User: The target is an antibiotic biosynthesis monooxygenase from Acidithiobacillus: MHARGEVTPRVGSNDFYLITTCKITEHDAPNFLTQFVTAREYIRHQPGFIRHHLFENHHPDAAFRFINVAAWQSMKDFVTAFSSPEFKKLIKGGFDYSSQIIVARRATALGSIF

The starting binder is a nanobody, numbered sequentially along its chain: QVQLVESGGGSVQPGESLRLSCQASGRLDDLRVVAWYRQAPGKQRELVARIYLWFLKDYGDSAWGRFTISRDNTRNTVYLQMTSLNVEDTAVYYCNGQDKVPFDDGPAEEYWGRGTQVTVSS

Folding the sequences together gives this model.
Amino acid sequence: MHARGEVTPRVGSNDFYLITTCKITEHDAPNFLTQFVTAREYIRHQPGFIRHHLFENHHPDAAFRFINVAAWQSMKDFVTAFSSPEFKKLIKGGFDYSSQIIVARRATALGSIF
Amino acid sequence: QVQLVESGGGSVQPGESLRLSCQASGRLDDLRVVAWYRQAPGKQRELVARIYLWFLKDYGDSAWGRFTISRDNTRNTVYLQMTSLNVEDTAVYYCNGQDKVPFDDGPAEEYWGRGTQVTVSS
């Protein structure tokens, strides 16, 4: 088990994934995306951020419209970034959508084959 | 130490609206999670709405689309705006707060209010 201060960020065995599922109405989706891009430009530069992917759910009966999968070096880094005064100013009022946060690790039983 | 006190409950008719308030005795900024739960007679307590940090909201299935949670740190208050109420919304509503997100290190300190009754009847 290692804490790493590497030059190039990467996901290690101690890293975790935050999966956020977002219920957003069709009407509110453009505003959500605008705010998401704004938040991303700040968050992507914060200590411990590794990478993220935002997926749009194309299933017609889906309960949620977007899924964000983010990799972070530690939970502390994630909480610090999203609790900062700078972030609070940037996302004034927050987002009016329903979301669920899932903390996950990559399934190591499959190895790195895929 | 934080104390949470709910208010705004009462009796209303189906289709009407209510706004619940939860006043915090300490700094609301010290709570990383704030939430409303409810418990109807003979049922288990269930999540109505929750805010992680400032912006990540989570709604129970019965509340989505009808209820809105918000927090106003300058007034040290958490709100639950309820619209389109029906008889199944009759319950005691509880304010809840935690000083850590659930996946942070160590145990969170958790605070509960005493509850406020909401009754929806014709």
């Amino acid at each position: 088990m290692h804490a790493r201060g590497e030059v190039t960020p990467r996901v290690g065995s101690n890293d975790f994934y935050l999966i956020t599922t977002c219920k957003i109405t069709e009407h509110d989706a453009p505003n959500f995306l605008t705010q998401f891009v704004t938040a991303r430009e700040y968050i992507r530069h914060q200590p411990g951020f590794i990478r993220h992917h935002l997926f749009e759910n194309h299933h017609p009966d889906a309960a949620f419209r977007f899924i964000n999968v983010a990799a972070w070096q530690s939970m502390k880094d994630f909480v610090t970034a999203f609790s900062s005064p700078e972030f609070k100013k940037l996302i004034k009022g927050g987002f009016d959508y329903s979301s669920q946060i899932i903390v996950a690790r990559r399934a190591t039983a499959l190895g790195s084959i895929f | 130490q934080v104390q949470l006190v709910e208010s705004g409950g009462g009796s209303v008719q189906p289709g009407e609206s209510l706004r619940l308030s939860c006043q915090a005795s300490g700094r609301l900024d010290d709570l990383r999670v704030v939430a409303w739960y409810r418990q109807a007679p003979g049922k288990q307590r269930e999540l109505v709405a929750r805010i992680y940090l400032w912006f990540l909201k989570d709604y129970g299935d019965s509340a989505w689309g009808r209820f809105t949670i918000s927090r106003d740190n300058t007034r040290n208050t958490v709100y639950l705006q309820m619209t389109s109420l029906n008889v199944e919304d009759t319950a005691v509503y509880y304010c809840n707060g935690q000083d850590k997100v659930p996946f942070d290190d160590g145990p969170a300190e958790e605070y509960w209010g005493r509850g406020t009754q909401v009754t929806v009847s014709s």

Where does it sit?

Reply: Its CDR2 lies across the target's helical Phe82, Phe87 and Lys88 and the stretch from Asp96 to Ile101, while CDR3 reaches target Val103. All structures and effects on binding here are computational predictions, not measurements. Each step is compared with the reference, the best design so far.

User: Does Lys57Thr/Tyr59Thr in CDR2 favour or disfavour binding?

Reply: It is predicted to disfavour binding, so the reference stays. Lys57 forms a salt bridge with target Asp96 and backbone hydrogen bonds with Ser99, while Tyr59 rests against Ser98. The variant cannot be placed reliably, and neither change can be blamed alone.

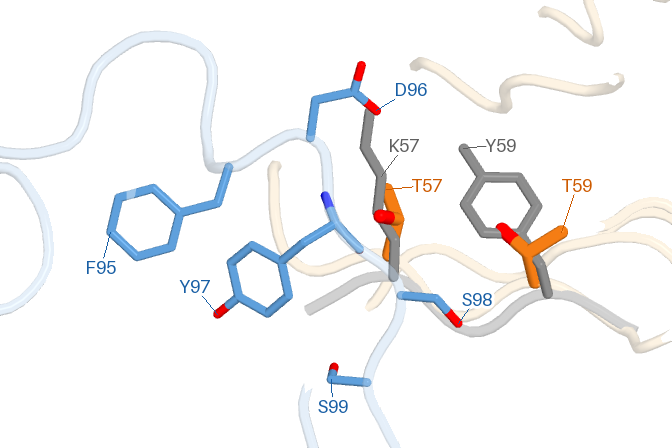
Lys57Thr/Tyr59Thr laid onto the earlier pose near target Asp96 to Ser99, with old side chains gray, new ones orange and target residues blue. Here and below, any dashes link polar atoms that lie close in one sampled model; the discussion ignores those that don't recur across predictions.

User: Which way does Phe55Val shift affinity?

Reply: Downward, by prediction, so it is dropped. This CDR2 ring nestles against target Phe82, Phe87 and Phe95. Valine leaves the pose uncertain, perhaps because it is too small for that hydrophobic patch.

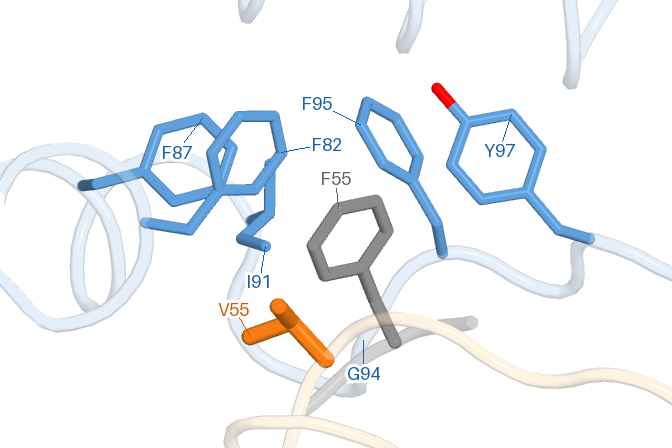
Phe55Val beside target Phe82, Phe87 and Phe95.

User: Is Asp58Arg worth it?

Reply: Probably, yes: a gain is predicted, and it becomes the reference. In CDR2, Asp58 only grazes target Ser98 and Ser99, whereas the longer arginine reaches Gln100. Binder Trp64 also gains contact with target Asp96, though Lys57 loses a hydrogen bond to Ser99.

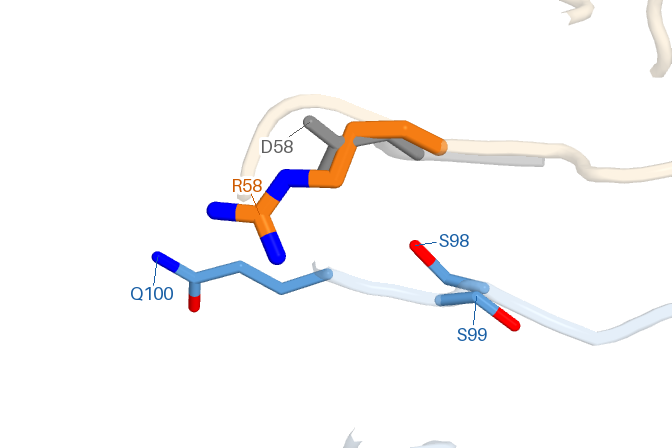
Asp58Arg beside target Ser98, Ser99 and Gln100.

User: What would you expect from Asp104Glu in CDR3?

Reply: Expect stronger binding, and this change is kept. Aspartate just brushes target Met75 and Val79, while glutamate settles against Val79. The extra methylene probably supplies reach, since the charge is unchanged.

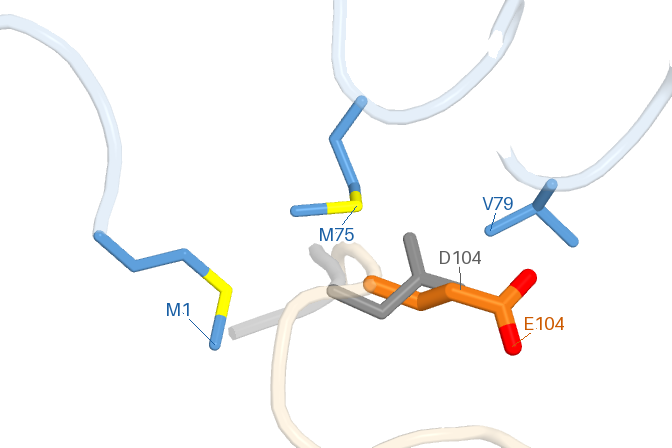
Asp104Glu beside target Met75 and Val79.

User: Comment on Phe103Leu/Asp105Ser, also in CDR3.

Reply: The pair is predicted to disfavour binding strongly and is discarded. Binder Phe103 spans target Met75, Ile101 and Val103, but leucine retains only Val103. Position 105 has no lasting contact either way. The lost ring is the likelier cause, though it is not tested alone.

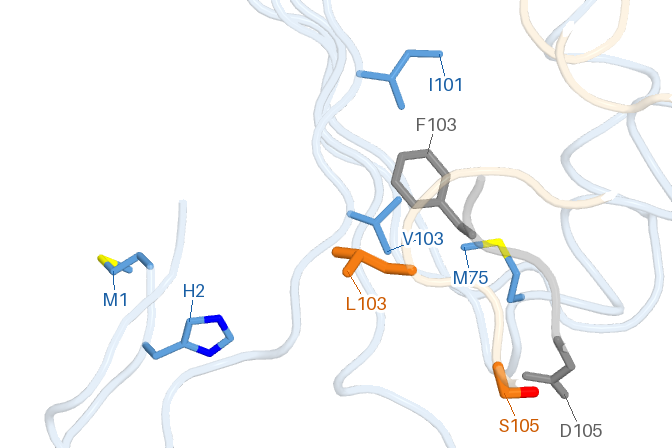
Phe103Leu/Asp105Ser near target Met75, Ile101 and Val103.

User: Predict the direction for Leu56Gln/Tyr59Phe in CDR2.

Reply: Sharply downward; affinity likely drops, and the reference stands. Leu56 touches target Ile101, and Tyr59 now hydrogen-bonds to Asp96. The variant has no dependable pose. Putting an amide at a hydrophobic contact or removing the tyrosine hydroxyl could each contribute.

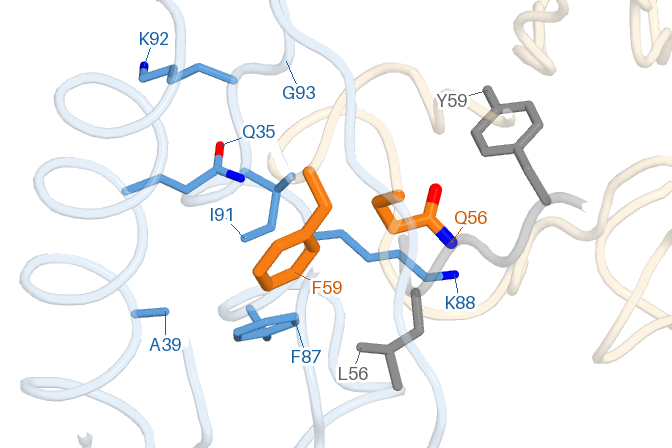
Leu56Gln/Tyr59Phe laid onto the earlier pose, with target Phe87, Lys88 and Ile91 drawn.

User: I'm thinking about Phe55Ile. Worth it?

Reply: Not for binding here; no change is expected, so Phe55 stays. Isoleucine preserves the contacts with target Phe82 and Phe87 and the backbone hydrogen bond to Tyr97, and adds Ile91. A large enough aliphatic side chain can apparently replace the ring.

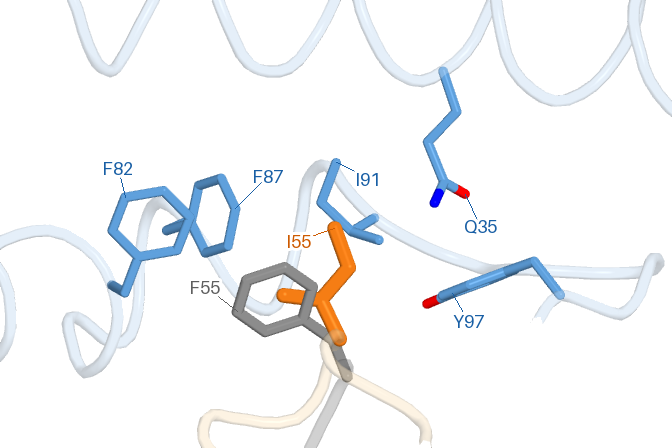
Phe55Ile among target Phe82, Phe87, Ile91 and Tyr97.

User: What if Arg32His/Leu56Phe is applied?

Reply: Expect stronger binding, probably; both changes enter the reference. In CDR1, histidine largely gives up arginine's contact with target Val79. Phe56, however, extends beyond Ile101 to target Thr20, Phe78 and Phe82. Binder Leu53 gains contact with Val79 and Phe82, and Asp29 pairs with target Lys88. Better hydrophobic filling is plausible, but the changes share the credit.

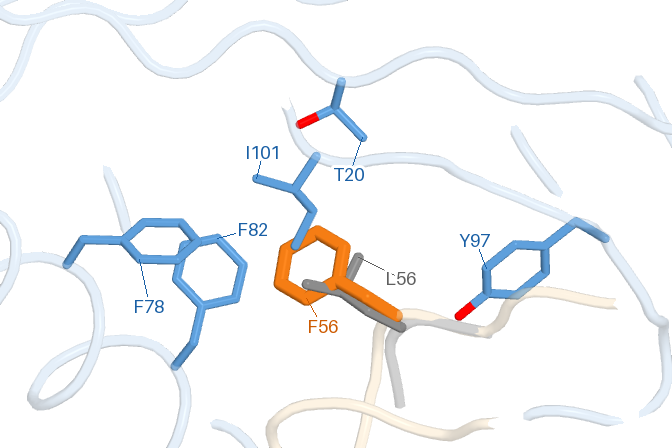
Leu56Phe among target Thr20, Phe78, Phe82 and Ile101.

User: Does Tyr59Thr alone favour binding?

Reply: It is predicted to disfavour binding and is not kept. Threonine holds the backbone hydrogen bond to target Ser98 but loses tyrosine's hydrogen bond to Asp96 and its packing along Asp96 to Ser98. A hydroxyl on a short side chain seems insufficient.

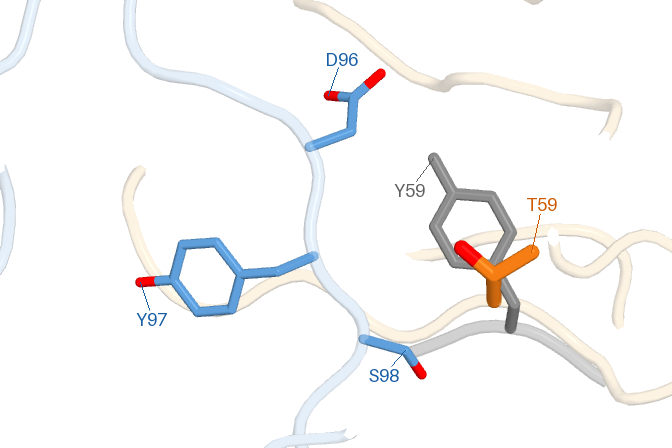
Tyr59Thr beside target Asp96, Tyr97 and Ser98.

User: Where does Trp54Ser/Phe56Val in CDR2 send affinity?

Reply: Far downward in the prediction, leaving the reference unchanged. Serine still touches target Lys88, as tryptophan does, but Val56 keeps only Ile101, losing Thr20, Phe78 and Phe82. Lost bulk probably matters, although the effects cannot be separated.

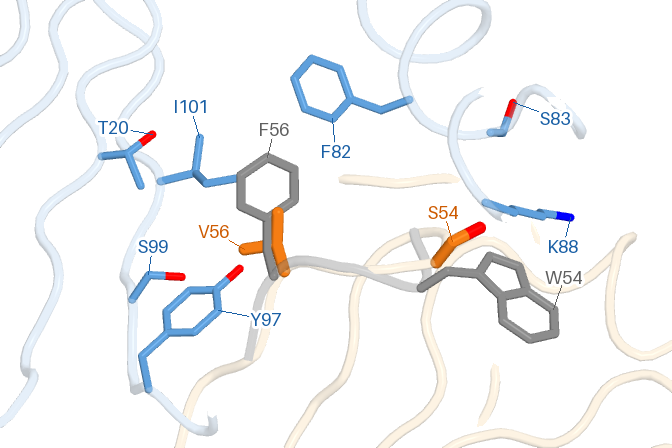
Trp54Ser/Phe56Val near target Thr20, Phe82, Lys88 and Ile101.

User: Is Leu53Gly worth making?

Reply: Probably not; binding is predicted to fall steeply. This CDR2 leucine lies against target Phe78, Val79 and Phe82, while glycine merely skims Val79 and Ser83. The pose moves, and the salt bridges to target Lys88 and Asp96 disappear, suggesting that leucine helps seat the binder.

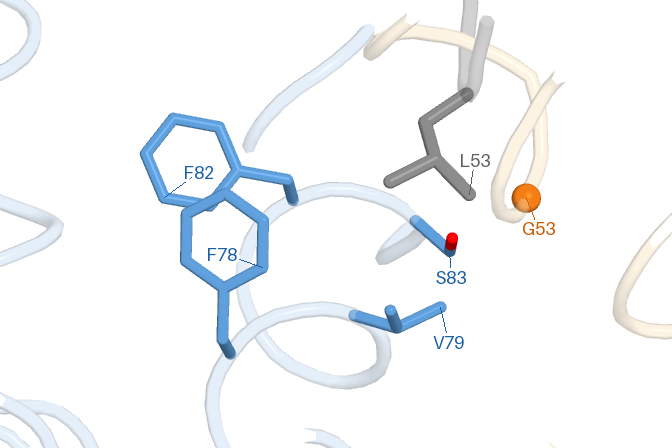
Leu53Gly beside target Phe78, Val79, Phe82 and Ser83.

User: What would you expect from Leu53Ser?

Reply: Expect much weaker binding, so leucine stays. Serine makes only faint contact with target Ser83, and binder Phe56 loses target Thr20 and Phe78. Since serine also fares badly, missing hydrophobic bulk is a better explanation than glycine's flexibility.

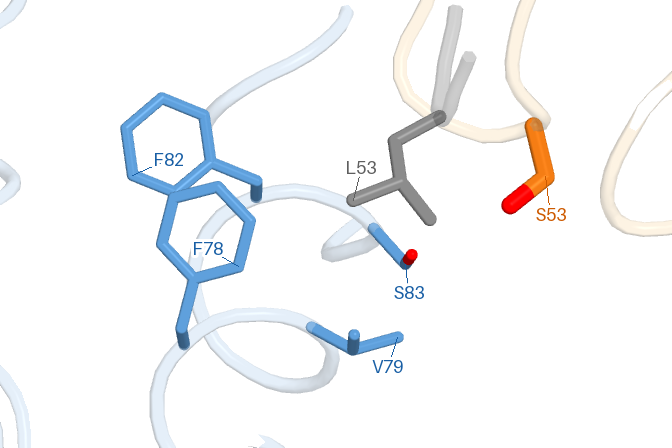
Leu53Ser beside target Phe78, Val79, Phe82 and Ser83.

User: Does Asp29Thr in CDR1 help or hinder?

Reply: Neither, by prediction, and Asp29 remains. Threonine loses the salt bridge to target Lys88 and finds no stable replacement. That charge pair seems to contribute little, as is common when water competes for both partners.

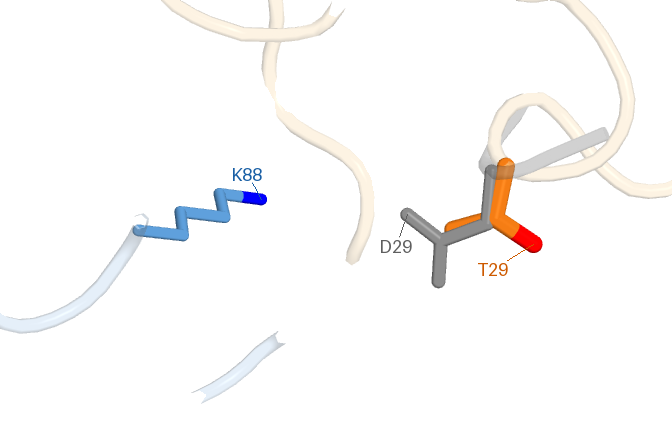
Asp29Thr near target Lys88.

User: Predict the direction for Glu104Pro.

Reply: Downward; affinity likely drops, so glutamate stays. Proline trades contact with target Val79 for Met75. It may lack the reach to Val79, or constrain CDR3 unfavourably.

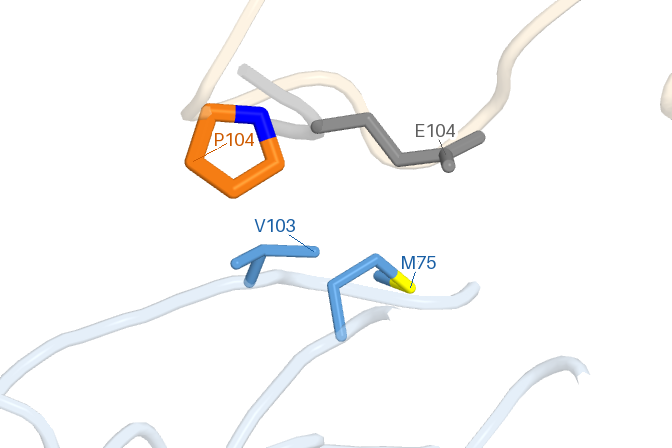
Glu104Pro near target Met75 and Val103, with the old binder laid onto the new pose.

User: How about Arg58His/Tyr59Arg? Worth it?

Reply: Probably not; a large loss is predicted, and the reference holds. His58 touches target Ser99 and Gln100 but lacks arginine's hydrogen bond to Gln100. Arg59 bonds to the backbone of target Asp96 without tyrosine's broad packing, and binder Trp64 loses Asp96 and Tyr97. Either change could be responsible.

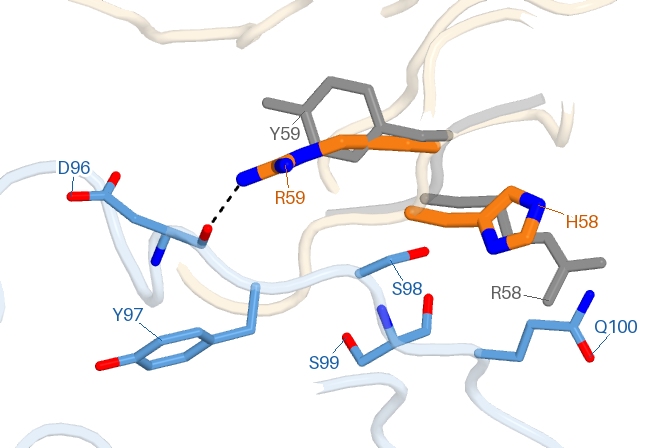
Arg58His/Tyr59Arg along target Asp96 to Gln100.

User: What would you expect from Phe55Ile on the present reference?

Reply: Expect stronger binding this time; it becomes the reference. Both side chains contact target Phe82, Phe87 and Ile91 and make the backbone hydrogen bond to Tyr97, while binder Arg58 loses Gln100. The contacts do not explain the gain. Isoleucine may fit better beside Phe56, which was leucine in the earlier comparison.

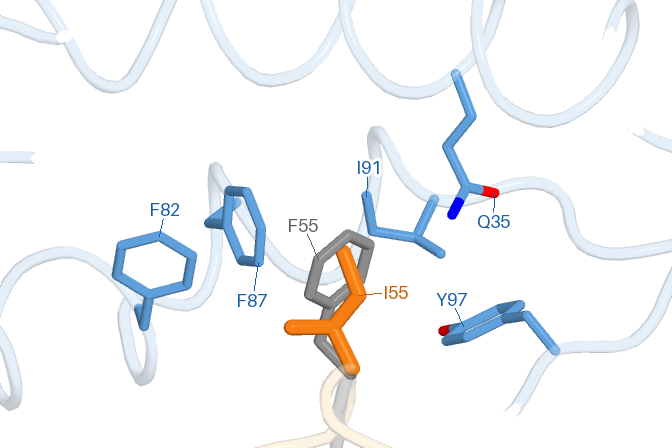
Phe55Ile among target Phe82, Phe87, Ile91 and Tyr97.

User: Comment on Phe56His.

Reply: It is predicted to disfavour binding heavily, so phenylalanine stays. Histidine retains target Ile101 but loses Thr20, Phe78 and Phe82. A smaller, polar ring appears poorly suited to this largely hydrophobic spot.

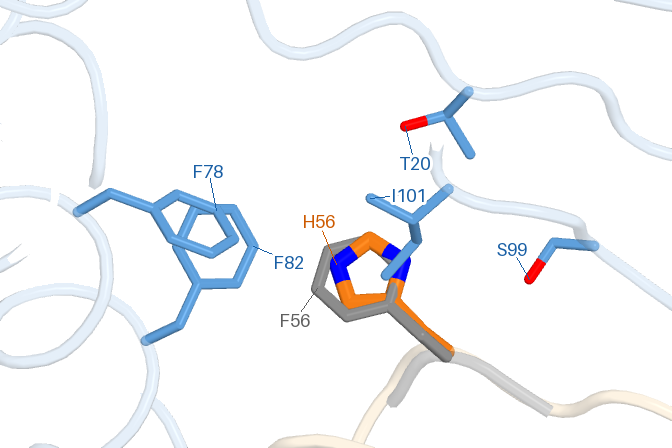
Phe56His among target Thr20, Phe78, Phe82 and Ile101.

User: Which way does Tyr59Asp move affinity?

Reply: Steeply downward, by prediction, and it is rejected. Aspartate hardly reaches target Ser98 and Ser99, and tyrosine's contacts with Asp96 and Tyr97 vanish. The pose shifts, and binder Ile55 loses its backbone hydrogen bond to Tyr97. Repulsion from Asp96 may compound the loss of the ring.

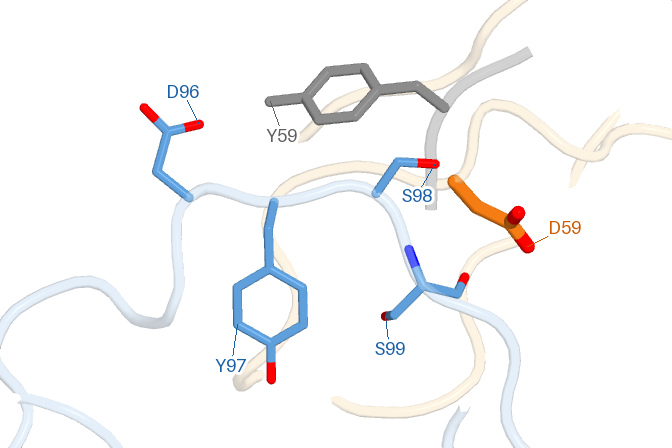
Tyr59Asp beside target Asp96 to Ser99.

User: Which design comes out best overall?

Reply: The one carrying Arg32His/Phe55Ile/Leu56Phe/Asp58Arg/Asp104Glu, predicted to bind far better than the start, with a confidently modelled interface: QVQLVESGGGSVQPGESLRLSCQASGRLDDLHVVAWYRQAPGKQRELVARIYLWIFKRYGDSAWGRFTISRDNTRNTVYLQMTSLNVEDTAVYYCNGQDKVPFEDGPAEEYWGRGTQVTVSS

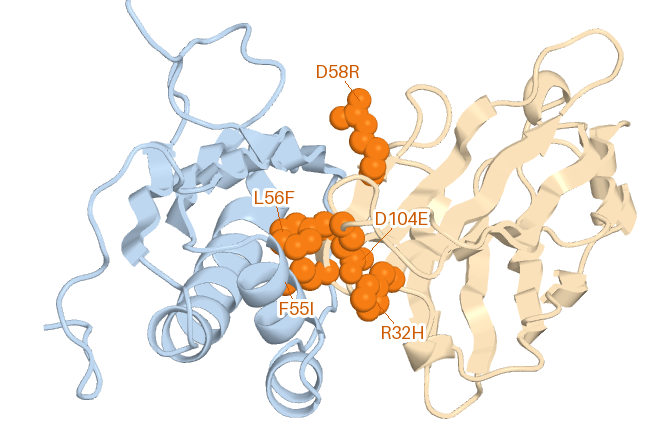
The final complex, with the target pale blue, the binder pale orange and the changed side chains as orange spheres.

User: What does this target want from a binder?

Reply: The predictions favour a hydrophobic CDR2 core: Leu53 against target Phe78, Val79 and Phe82, Ile55 against Phe82, Phe87 and Ile91, and Phe56 between Thr20, Phe78, Phe82 and Ile101. Valine at 55, glycine or serine at 53 and histidine at 56 all weaken predicted binding.

Along target Asp96 to Ser99, they favour Tyr59, which both packs and hydrogen-bonds, over shorter or acidic replacements. Binder Lys57 and framework Trp64 also hold this stretch, though neither is tested alone. Arginine is preferred to aspartate at 58, even though its Gln100 contact does not persist.

In CDR3, they favour glutamate at 104, reaching target Val79, over aspartate or proline and, less certainly, keeping the Phe103 ring. The binder's Asp29 salt bridge appears dispensable. Above all, the predictions argue against small or polar side chains in the hydrophobic core.